Designing a minibinder against a pyrin domain-containing protein from Cyprinodon variegatus

The site on this pyrin domain-containing protein poses a problem of mixed chemistry. Its largely helical surface sets a tryptophan among arginines, lysines and aspartates, so a binder must cover an aromatic ring while accommodating charges of both signs. All structures and effects described here are model predictions, untested by experiment.

Target sequence: MYSEENLSDFMDELTDDEFRRFKWHLKKETWNNIPPIKQAQLDKCDRLDTVDLMVQKYQLSGAATVMGIILEKQSRNDLINQTVSNLSPTRPI

Starting minibinder, 94 residues: SLKRLARRLVEAIENGASDKEIRRIADQLTKAADRELERAEREGGLKESMVRLLFRAWGMASELKSKIKRKEISPEDRREYLRFFKYFLRVLEQ

This is the structural model for those sequences.
């Protein structure tokens, strides 16, 4: 299980634009029947604030899970955009 | 209309409109960018460069709104936001 410091380290690896994209996904994510973090709370958050808010809302293990879900969406969305541009599926035919 | 809102924001900042007016336009632009991003995520069809630009526009408009509300906006911030939204508007006009 990841620590809060580990979650902060993941967030620190994001560029500013990737962090903005992360926050966008975070305000859309409903996980385990817990409603998304509201944009008004996120508008003022830096990376550390965001991790703290996720841990408050989801507990540490839930925050780690939600972070993984969002980071996968960002990686897959980046891959899907490149694949659509190149018309190349990722699954074997 | 995301283009119209970007134009209004640029004009408001350049003409020294009140912080309240700039915040209101930034809020509208945040919501419009959010809608465009939801469409792009659902439907695809935009170049990655445009998707990245939309996320930046959403984030910077949201940040501008927040800094004004918290009374933490500086002249340097205004210059940075103006520079970005002028660029954003130019891309949208193409």
């Amino acid at each position: 299980m990841y620590s809060e410091e580990n979650l902060s380290d993941f967030m620190d690896e994001l560029t500013d634009d990737e962090f903005r994209r992360f926050k966008w996904h975070l305000k859309k994510e409903t996980w385990n029947n817990i409603p998304p973090i509201k944009q008004a709370q996120l508008d003022k958050c830096d990376r550390l604030d965001t991790v703290d808010l996720m841990v408050q809302k989801y507990q540490l293990s839930g925050a780690a899970t939600v972070m993984g879900i969002i980071l996968e969406k960002q990686s897959r969305n980046d891959l899907i955009n490149q694949t659509v541009s190149n018309l190349s599926p990722t699954r074997p035919i | 209309s995301l283009k119209r809102l970007a134009r209004r924001l640029v004009e408001a900042i350049e003409n020294g409109a009140s912080d309240k007016e700039i915040r209101r336009i930034a809020d509208q632009l945040t919501k419009a960018a959010d809608r465009e991003l939801e469409r792009a995520e659902r439907e695809g069809g935009l170049k990655e460069s445009m998707v990245r630009l939309l996320f930046r526009a959403w984030g910077m408009a949201s940040e501008l709104k927040s800094k004004i509300k918290r009374k933490e906006i500086s002249p340097e911030d205004r210059r940075e936001y103006l520079r970005f939204f002028k660029y954003f508007l130019r891309v949208l006009e193409q």

The binder presents helices 2 and 3 to the site. Each round makes replacements in the running best, initially the starting design, and is compared with it.

Round 1 tries E41→Y/E48→S/R70→D and is predicted to be strongly damaging. Binder E41 originally rests on target W24, E48 lies near the like-charged target D78, and R70 lies against target K44. The variant has no reliable docking arrangement, so any relief from removing the charge at 48 cannot be separated from disruption at the other positions.

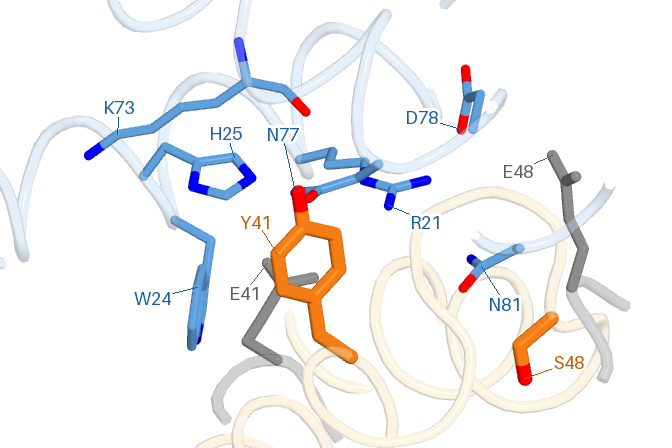
E41→Y/E48→S overlaid on the earlier pose near target R21, W24 and D78, with old side chains gray, new ones orange and target residues blue. In every panel, a dashed line is a polar contact in that particular model; only those that persist from model to model count as bonds in the text.

In round 2, S62→Q/S66→G is predicted to be deleterious. Both helix 3 serines meet target D43, S62 through a hydrogen bond. The longer glutamine lies against target Q39 instead, while glycine makes no lasting contact. The binder shifts, its W58 leaves target K23, and its E48 moves away from target D78. Losing hold of D43 may contribute.

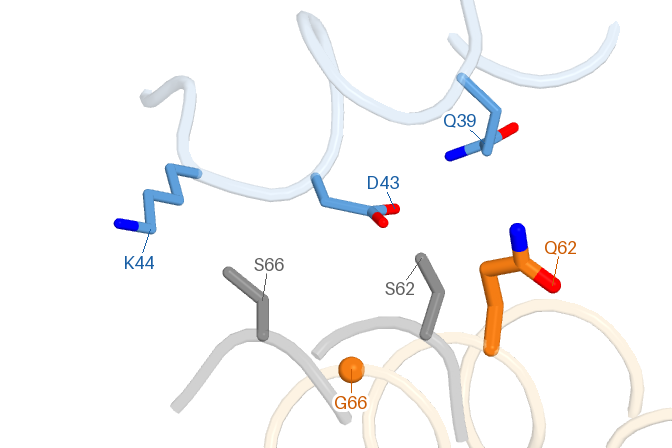
S62→Q/S66→G beside target Q39, D43 and K44.

Round 3 brings E48→H/S62→A, with a severely damaging predicted effect. Histidine removes the negative charge near target D78, and alanine lacks the hydroxyl that bonds to target D43. The binder no longer settles in a credible position, and neither replacement can be singled out.

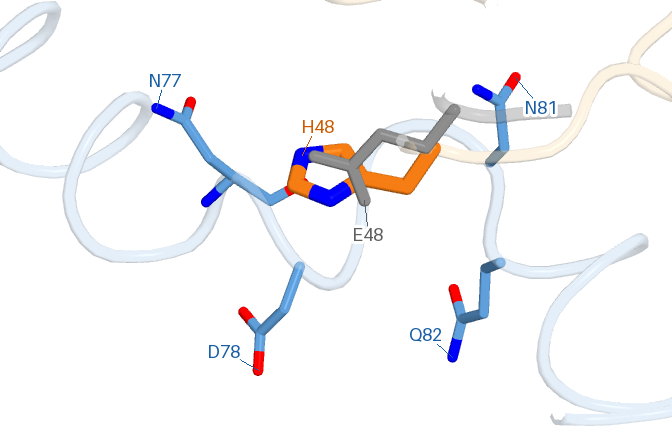
E48→H near target N77, D78 and N81.

For round 4, E48→Y/W58→H is predicted to be highly deleterious. In the running best, the broad ring of binder W58 spans target K23, W24, K27 and Q39. A smaller, more polar histidine probably cannot cover that surface, though tyrosine at 48 may share responsibility for the loss of a dependable pose.

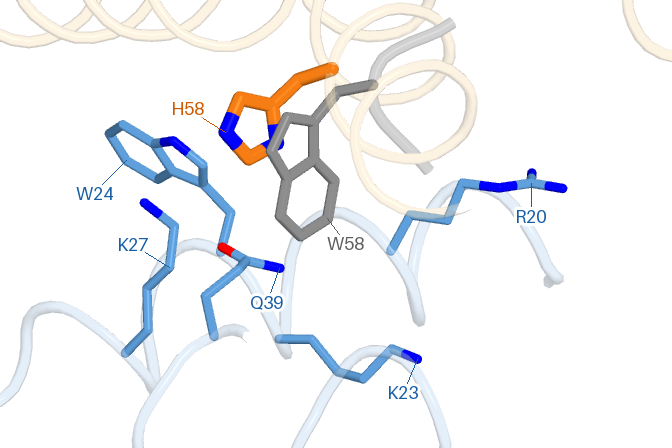
W58→H among target K23, W24, K27 and Q39.

The round 5 pair, V51→E/S62→L, is predicted to be very damaging. Binder V51 only grazes target R21 and N81, whereas glutamate forms a salt bridge with R21. Leucine trades the hydrogen bond to target D43 for packing against Q39 and D43, and binder E48 moves away from target D78. These mostly reasonable contacts do not explain so large a setback.

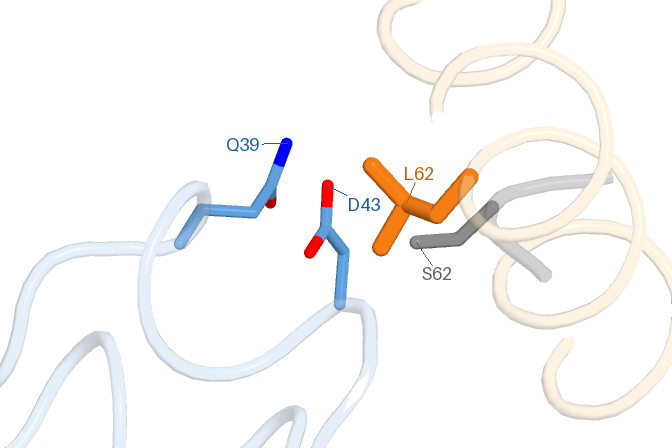
S62→L next to target Q39 and D43.

Round 6 tries E38→D/L82→H, which is predicted to be beneficial and becomes the running best. On helix 2, E38 lies against target W24 and K28 and pairs with the lysine's charge. The shorter aspartate keeps only the salt bridge, suggesting that the packing is dispensable. Binder position 82, on helix 4, has no persistent target contact before or after, and the source of the gain is unclear.

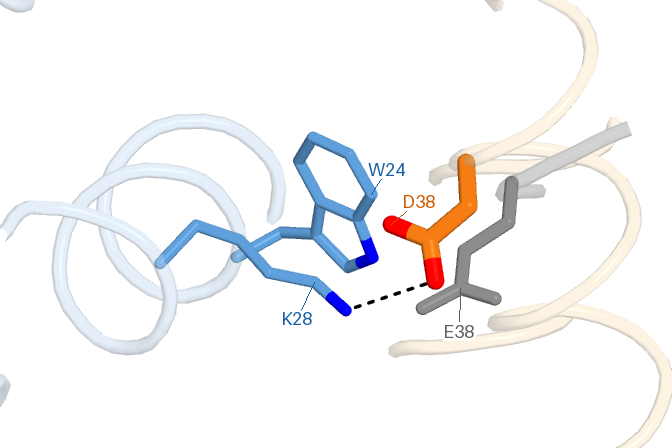
E38→D beside target W24 and K28.

In round 7, Q28→E/S66→G is predicted to be damaging. Binder position 28 stays clear of the target with either side chain. Glycine again gives up the contact with target D43, and binder R52 no longer sits near the like-charged target R21. Both variants containing S66→G fare worse, perhaps through lost packing or because glycine destabilizes helices, although it is never tried alone.

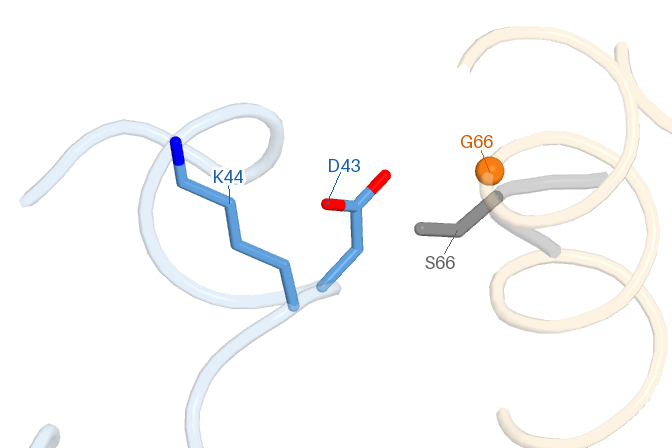
S66→G near target D43 and K44.

Round 8 introduces K31→D/D77→E, predicted to be advantageous, and both replacements are carried forward. These binder positions, on helices 2 and 4, have no stable contact with the target in either design. A more negative helix 2 might suit the target's nearby lysines, but direct contacts offer no explanation.

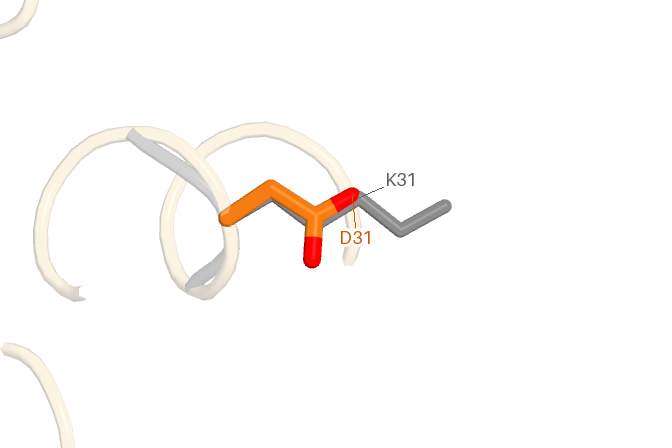
K31→D, with no target residue close enough to be drawn.

The prediction for round 9, E41→K/F55→P/R70→M, is strongly deleterious. Binder E41 and F55 both lie against target W24, with F55 also covering R21, while binder R70 meets target K44. No convincing pose remains. Proline removes an aromatic ring and is likely to distort helix 3, making it a natural suspect, though the accompanying replacements could also matter.

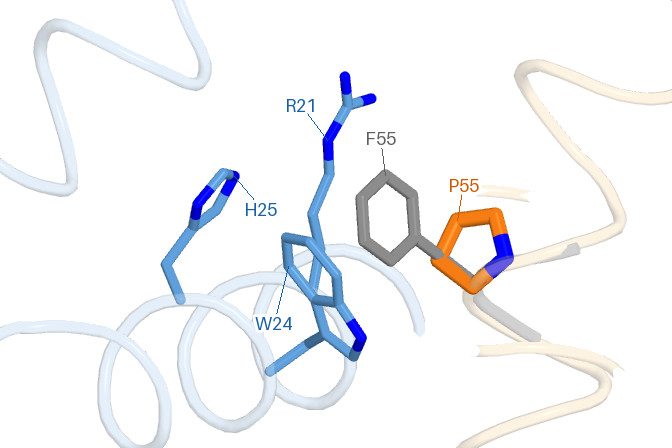
F55→P overlaid on the earlier pose near target R21, W24 and H25.

Round 10 combines E41→I/F55→M/R56→E and is predicted to be severely damaging. The model cannot place this variant with confidence. Two binder side chains around target W24 change, with flexible methionine replacing the flat ring at 55. Binder R56 normally packs against target D17 and forms a salt bridge with it, so glutamate would be expected to turn attraction into repulsion.

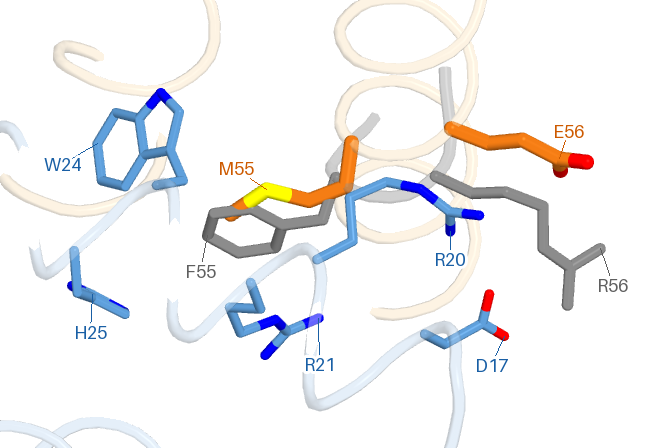
F55→M/R56→E facing target D17, R20, R21 and W24.

In round 11, D34→V/L37→V/S66→Y is predicted to be highly deleterious. Binder D34 hydrogen-bonds to target W24 and forms salt bridges with K27 and K28, none of which a valine side chain can do. Valine also has less reach than L37, which lies on W24, and tyrosine adds bulk beside target D43. Any of these could underlie the uncertain docking.

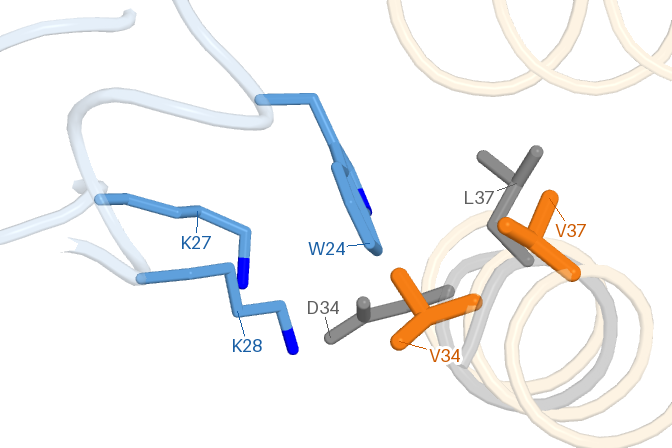
D34→V/L37→V overlaid on the earlier pose near target W24, K27 and K28.

Round 12, E48→S/M60→K/E63→M, also has a strongly damaging predicted outcome. In the current running best, binder E48 forms a salt bridge with target R21 despite remaining near D78. Binder M60 lies against target R20, and E63 pairs with that arginine. The variant removes both acids and puts a positive charge near R20, plausibly explaining why it finds no reliable pose.

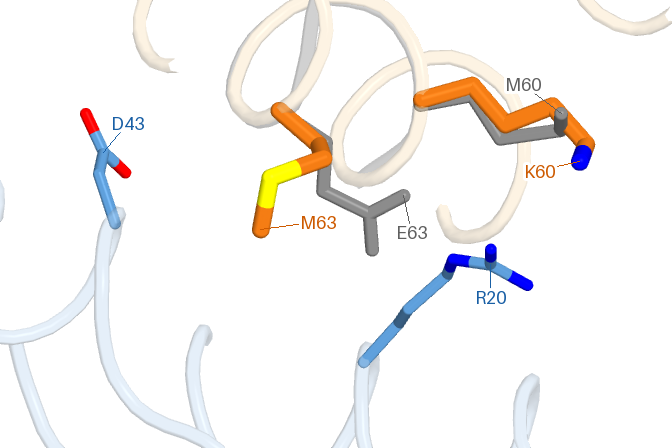
E63→M/M60→K overlaid on the earlier pose near target R20 and D43.

For round 13, E48→S/E63→D/S66→Q is predicted to be very deleterious. Serine cannot keep the salt bridge to target R21, aspartate retains its charge but may fall short of target R20, and glutamine needs more room beside target D43. With the binder's placement unresolved, their separate effects remain unknown.

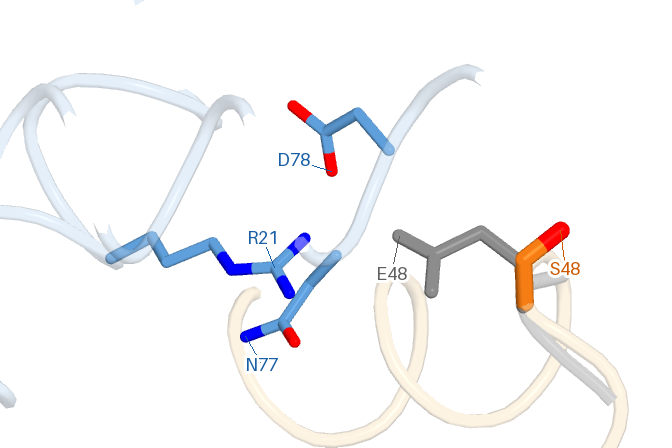
E48→S overlaid on the earlier pose near target R21, N77 and D78.

Round 14 tries V51→I/S62→L/K65→Y, which is predicted to be advantageous and becomes the running best. By this stage, binder S62 and K65 only brush target Q39 and D43. Leucine packs against both, and binder W58 gains a hydrogen bond to Q39. Isoleucine merely skims target R21, as valine does, and tyrosine skims D43. Closer packing may help, but S62→L also appears in the poor round 5 variant, so its value may depend on its partners and the surrounding design.

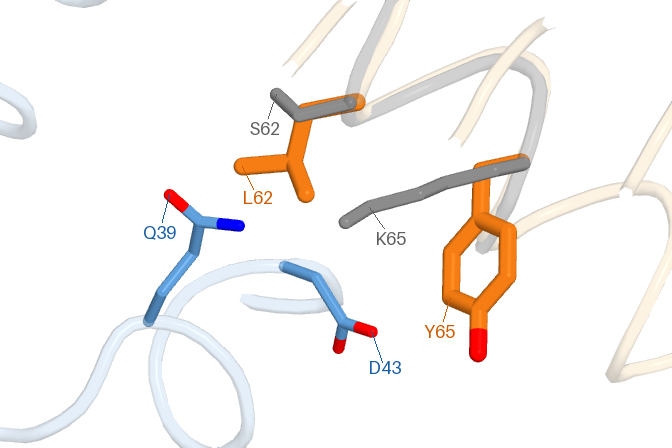
S62→L/K65→Y beside target Q39 and D43.

In round 15, D34→N/L37→F is predicted to be severely deleterious. Asparagine resembles aspartate in shape but lacks the charge that pairs with target K27 and K28, while phenylalanine may crowd target W24 where leucine fits. As in round 11, changing these binder positions together leaves no trustworthy pose.

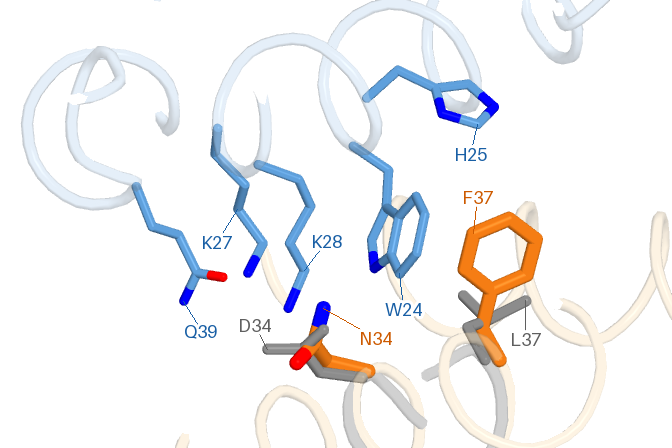
D34→N/L37→F overlaid on the earlier pose near target W24, K27 and K28.

Round 16 makes D38→T/E48→R, and the predicted effect is damaging. Threonine holds target K28 through a hydrogen bond in place of the salt bridge. Arginine loses the pairing with target R21 and makes no lasting contact, even with the acidic target D78. Giving up these charge pairs probably accounts for the decline.

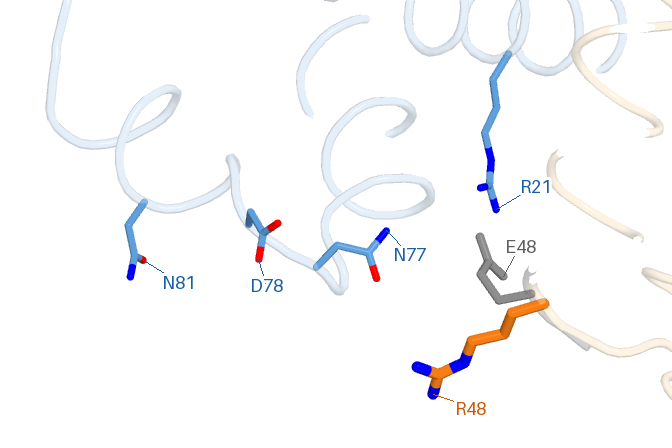
E48→R near target R21, N77, D78 and N81.

The overall best is the round 14 design, carrying K31→D/E38→D/V51→I/S62→L/K65→Y/D77→E/L82→H. It is predicted to be strongly advantageous relative to the start, and its interface is modelled with confidence.

Final sequence: SLKRLARRLVEAIENGASDKEIRRIADQLTDAADRELDRAEREGGLKESMIRLLFRAWGMALELYSKIKRKEISPEERREYHRFFKYFLRVLEQ

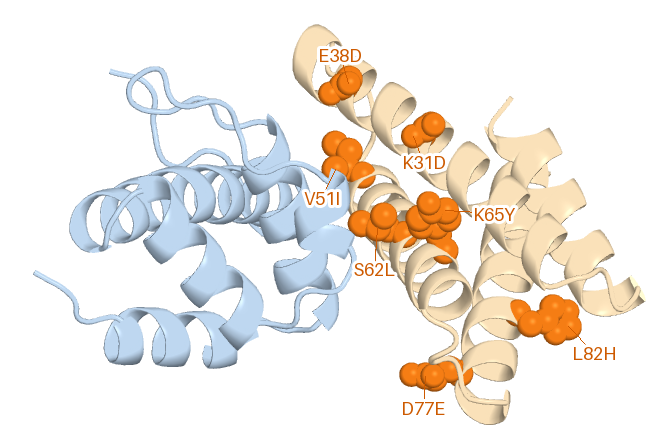
The final complex, with the target pale blue, the binder pale orange and side chains that differ from the start shown as orange spheres.

For this target, the predictions favor surrounding its W24 with binder L37, E41, F55 and W58, including large aromatic rings at 55 and 58. They also favor acids facing the target's basic residues: binder D34 at K27 and K28, D38 at K28, E48 at R21, and E63 at R20, where M60 adds packing. Positive binder residues face the target's acids, with R56 at D17 and K69 at D43. Binder L62 and S66 pack around target Q39 and D43, and R70 lies against target K44.

The predictions disfavor shrinking the aromatic residues, removing or reversing the paired charges, and putting proline at 55 or glycine at 66 in helix 3. Binder E48 looks like a liability beside target D78, yet every variant that replaces it fares worse. Because all replacements come in combinations, these preferences are better supported as a pattern than at any single position.